User: The target is the bacterial endoribonuclease YoeB: MWKIDFSQRVLKDAKKIKSANLDSNLKDLLDILKVNPYQPPYEKLSGNLKKYYSRRINIQHRLVYSIDEENQVIKVVSIWSHINKS
The starting nanobody is: EVQLVESGGGLVQPGGSLRLSCAASGFIFSILSMAWYRQAPGKGRELVAGIRDDGDTNYADSVKGRFTISRDNAKNTLYLQMNSLRPEDTAVYYCAALKTTVSWDTSDVAYWGQGTLVTVSS
All structures and binding outcomes here are computed predictions, not assay measurements.

With residues numbered sequentially along each chain, what does the binder mutation I31L do?

Reply: I31L is computed to be unfavorable. In CDR1, I31 rests against the target's F6 and L30, while the leucine variant has no reliable pose. Leucine is just as large but branches farther from the backbone, so shape may matter here.

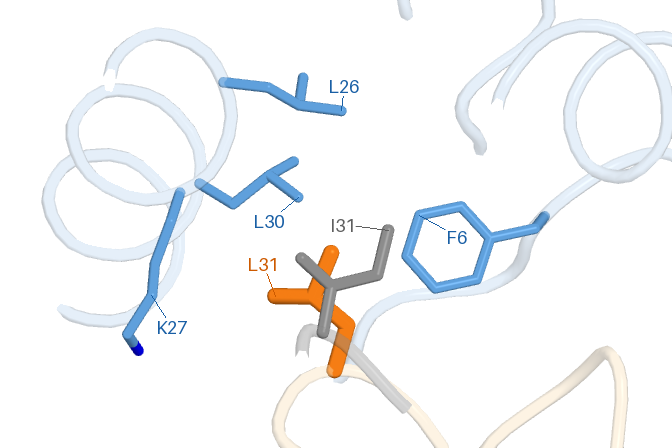
I31L near target F6, L26, K27 and L30, with the old side chain gray, the new one orange and target residues blue. Only one of the repeated predictions is pictured each time, with dashes for its possible hydrogen bonds; some don't hold up in repeat predictions, and the text doesn't count them.

User: What about L32N+S103D?

Reply: The pair is predicted to bind more weakly, with no dependable placement. L32 in CDR1 touches target F6 and L11, whereas S103 in CDR3 has no stable contact. A polar asparagine plausibly suits that hydrophobic patch poorly, though the aspartate could also contribute.

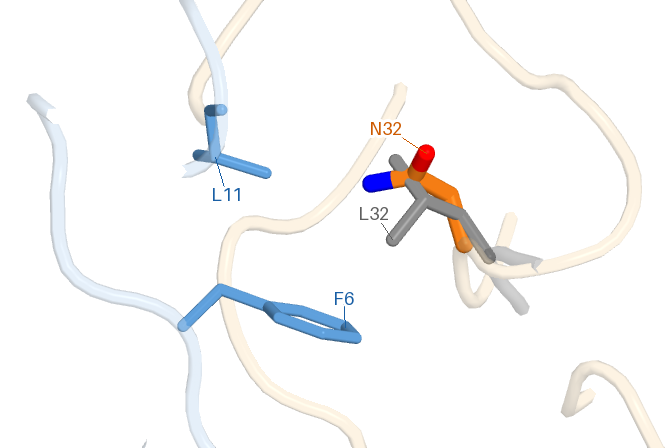
L32N beside target F6 and L11.

User: How does F27L+V102I fare?

Reply: It is predicted to bind more tightly and becomes the current lead. Position 27 in CDR1 only grazes target K18 with either residue. In CDR3, I102 keeps valine's contact with target K3 and also reaches V73. That extra packing may explain the gain, but this step does not separate the mutations.

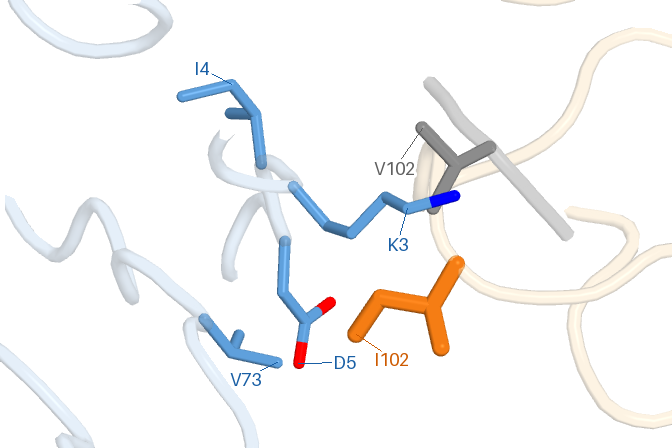
V102I with target K3, I4, D5 and V73.

User: And G26E+D53W on that lead?

Reply: This step is computed to be unfavorable. G26 in CDR1 merely brushes target K15, while D53 in CDR2 forms a salt bridge with target K34, close to the like-charged D31. The variant's pose is uncertain. Losing the bridge may outweigh any relief from repulsion, although G26E could share responsibility.

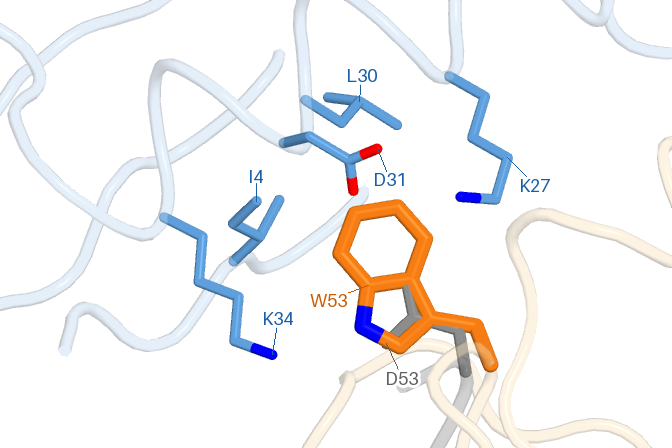
D53W among target I4, K27, L30, D31 and K34.

User: What happens with I28V?

Reply: The variant is predicted to bind more weakly. I28 in CDR1 lies against A14, I17 and D23, in a helical part of the target. Valine is a carbon shorter and may fill that space less well, but there is no trustworthy pose to confirm it.

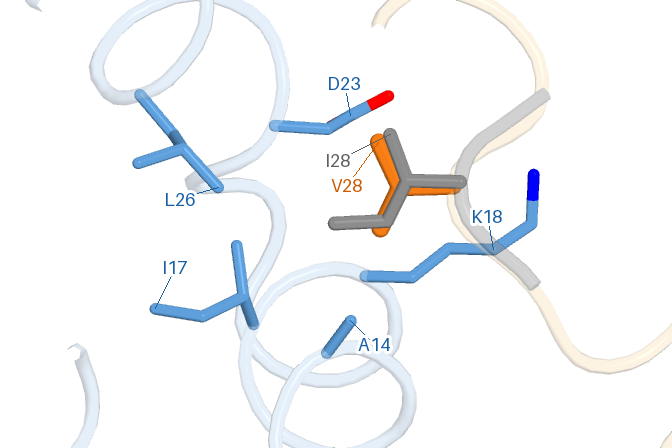
I28V near target A14, I17, K18, D23 and L26.

User: What does K99L+T101V do?

Reply: It is computed to be strongly unfavorable. These CDR3 residues pair with a target strand through backbone hydrogen bonds, K99 with F6 and T101 with I4, and the threonine hydroxyl also bonds to I4's backbone. The variant cannot be placed reliably. It lacks both the charge and the hydroxyl, and either loss might matter.

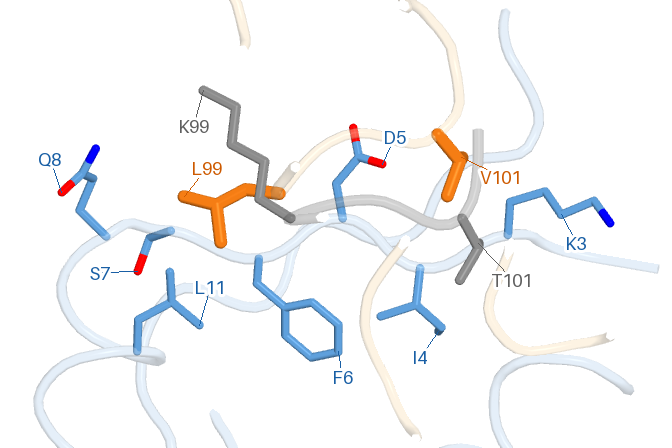
K99L+T101V with target K3, I4, D5, F6, S7, Q8 and L11.

User: How about I31L+I102V?

Reply: This combination is predicted to bind more weakly, and its pose is unresolved. In the current lead, I31 contacts target F6, K27 and L30, and I102 contacts target K3 and V73. The result agrees with I31L alone, and shortening residue 102 may add to the cost.

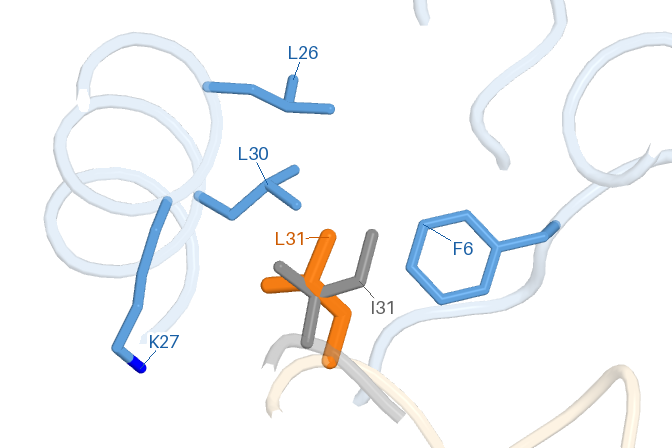
I31L beside target F6, L26, K27 and L30.

User: And D53F+I102V?

Reply: The pair is computed to be unfavorable, with no convincing pose. Phenylalanine cannot keep D53's salt bridge to target K34, and valine may fall short of target V73. Both aromatic replacements of D53 come with another mutation, so the aspartate's value remains an inference.

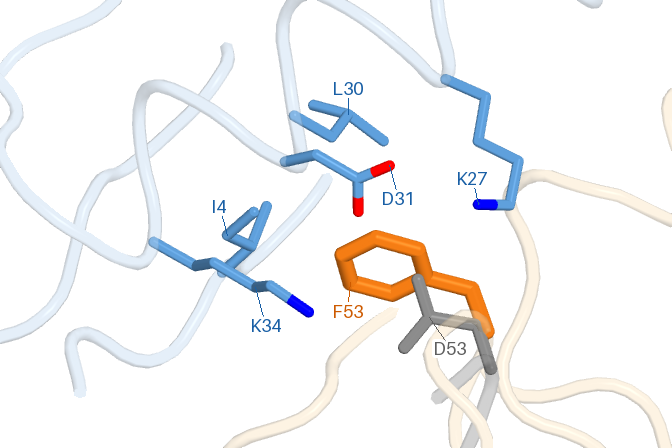
D53F among target I4, K27, L30, D31 and K34.

User: What comes of T100V?

Reply: Predicted binding is about the same, so the current lead stays. In CDR3, T100 hydrogen-bonds to the backbone of target I4 and leans on D5. Valine gives up that bond and lies against target K3 and D5. Meanwhile T101 gains packing with target I4, and I102 loses target V73. These changes may cancel.

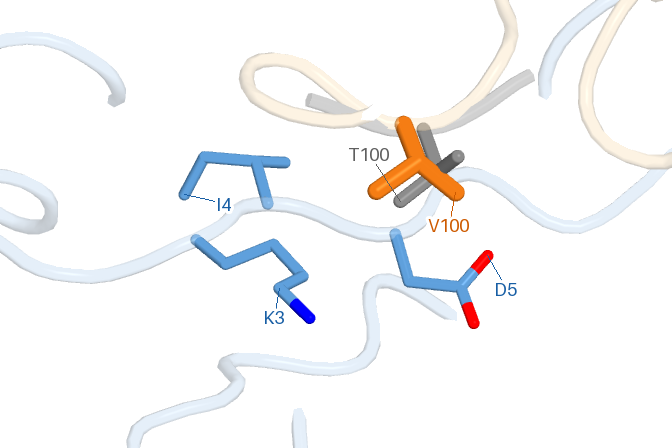
T100V with target K3, I4 and D5.

User: What about S103G?

Reply: S103G is computed to be favorable and joins the current lead. Neither serine nor glycine holds a lasting target contact. Nearby, T100 trades packing against target D5 for a hydrogen bond to it and now touches K3, while I102 loses target V73. Glycine's flexibility may let CDR3 settle differently along the strand.

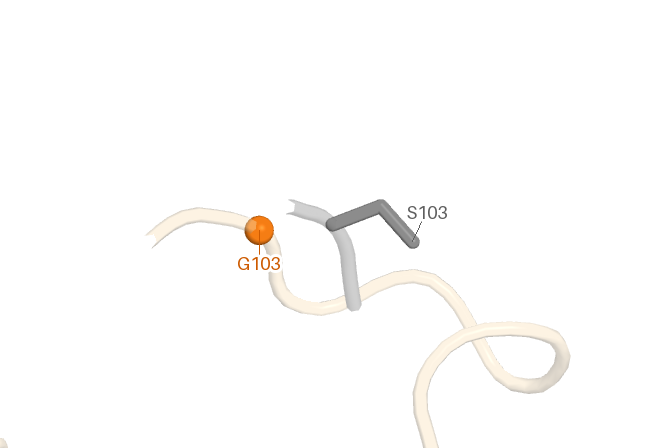
S103G, with no target residue close enough to draw.

User: How does T101G do?

Reply: It is computed to be roughly neutral and is not kept. Glycine preserves the backbone pairing with target I4, and a new backbone bond to target D5 may offset the missing hydroxyl. Elsewhere, I102 regains target V73, T100 leaves target K3, and binder R52 approaches that like-charged lysine. D53 loses both a salt bridge to target K27 and its closeness to D31.

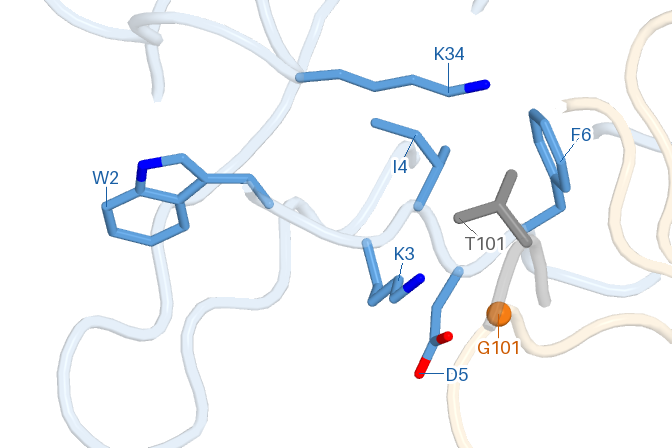
T101G near target W2, K3, I4, D5, F6 and K34.

User: What does T100V do with G103 present?

Reply: Now the variant is predicted to bind much more tightly, and it becomes the current lead. Valine gives up hydrogen bonds to target D5 and the I4 backbone, and sits against K3 and D5. Binder K99 gains a salt bridge to D5, perhaps because the threonine hydroxyl no longer competes for it. Only G103 distinguishes this design from the earlier T100V variant, so the predicted benefit depends on the surrounding loop.

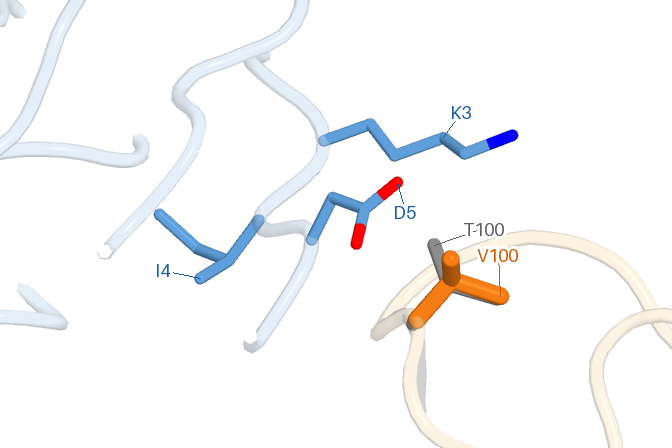
T100V beside target K3, I4 and D5.

User: And I102W?

Reply: That is computed to be strongly unfavorable. I102 touches target K3, while tryptophan spreads across K3, I4, D5 and V73. However, K99 loses its bridge to target D5, I28 loses target K18, and T101 loses target K34. The bulky ring seems to gain local contact at the expense of the wider fit.

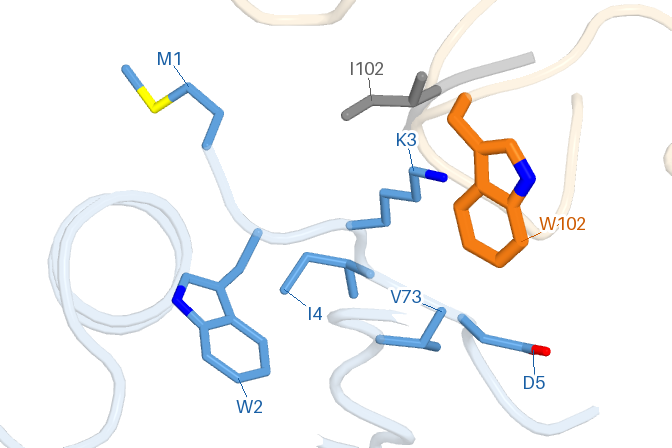
I102W with target M1, W2, K3, I4, D5 and V73.

User: What happens with K99A?

Reply: The alanine variant is predicted to bind far more weakly. Its backbone still bonds to target F6, but the salt bridge to target D5 disappears, as does I28's contact with target K18. This suggests that the lysine side chain matters beyond the backbone pairing.

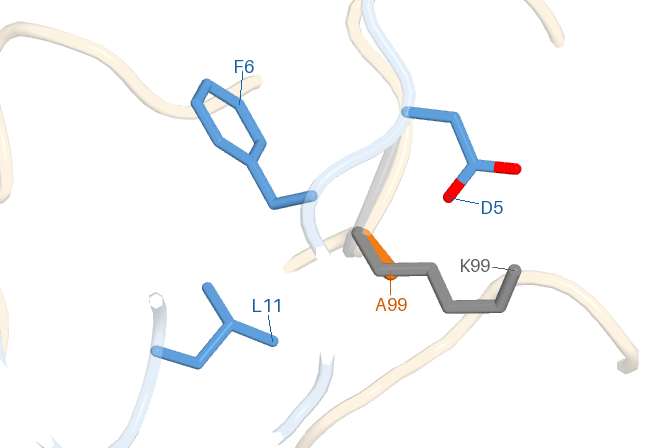
K99A near target D5, F6 and L11.

User: How about T101W?

Reply: T101W is computed to be highly unfavorable. T101 hydrogen-bonds to the backbone of target I4 and nestles among I4, F6 and K34. Tryptophan yields no reliable pose. Since glycine is tolerated in an earlier lead, excess bulk is a likelier cause than the lost hydroxyl.

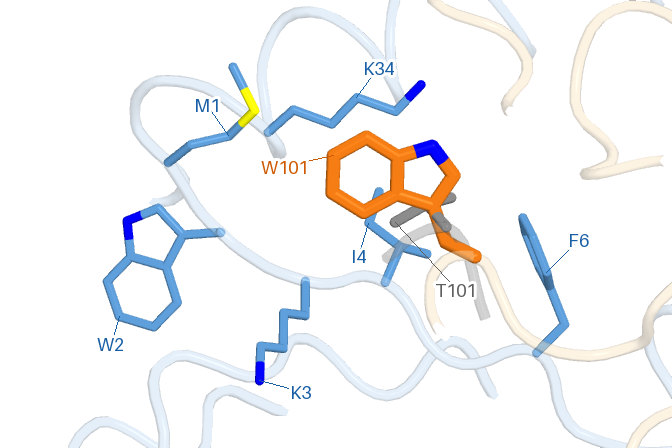
T101W among target M1, W2, K3, I4, F6 and K34.

User: What does K99Y do?

Reply: With K99Y, the design is predicted to bind much more weakly, and its placement is uncertain. Lysine pairs with the backbone of target F6 and bridges to D5. Uncharged tyrosine cannot replace that bridge, a likely cost shared with alanine.

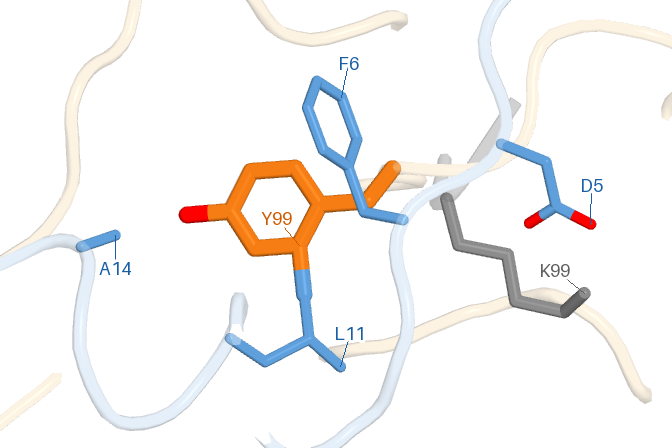
K99Y beside target D5, F6, L11 and A14.

User: Which design is best overall?

Reply: The design carrying F27L+T100V+V102I+S103G is predicted to bind much more tightly than the start, with a confidently modelled interface.

Its sequence is: EVQLVESGGGLVQPGGSLRLSCAASGLIFSILSMAWYRQAPGKGRELVAGIRDDGDTNYADSVKGRFTISRDNAKNTLYLQMNSLRPEDTAVYYCAALKVTIGWDTSDVAYWGQGTLVTVSS

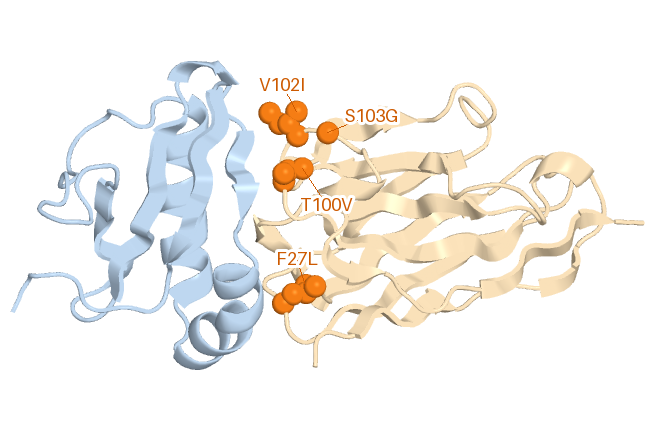
The whole final complex, with the target pale blue, the binder pale orange and side chains that differ from the start as orange spheres.

User: What does this target want from a binder?

Reply: The predictions favor a CDR3 whose backbone pairs with target I4 and F6. Along it, they favor lysine at 99 to meet target D5, valine at 100 together with glycine at 103, a small residue at 101, and a moderate aliphatic side chain at 102.

In CDR1, they favor hydrophobic residues of the existing shapes: I28 against target A14, I17 and K18, with I31 and L32 around target F6. Binder Y111 touches target L11, though no step tests it. In CDR2, D53 appears worth keeping for its salt bridges to target K27 and K34.

They disfavor removing the charge at 99, placing tryptophan at 101 or 102, shortening I28 or rebranching I31. Less certainly, they also disfavor a polar residue at 32 or an aromatic one at 53.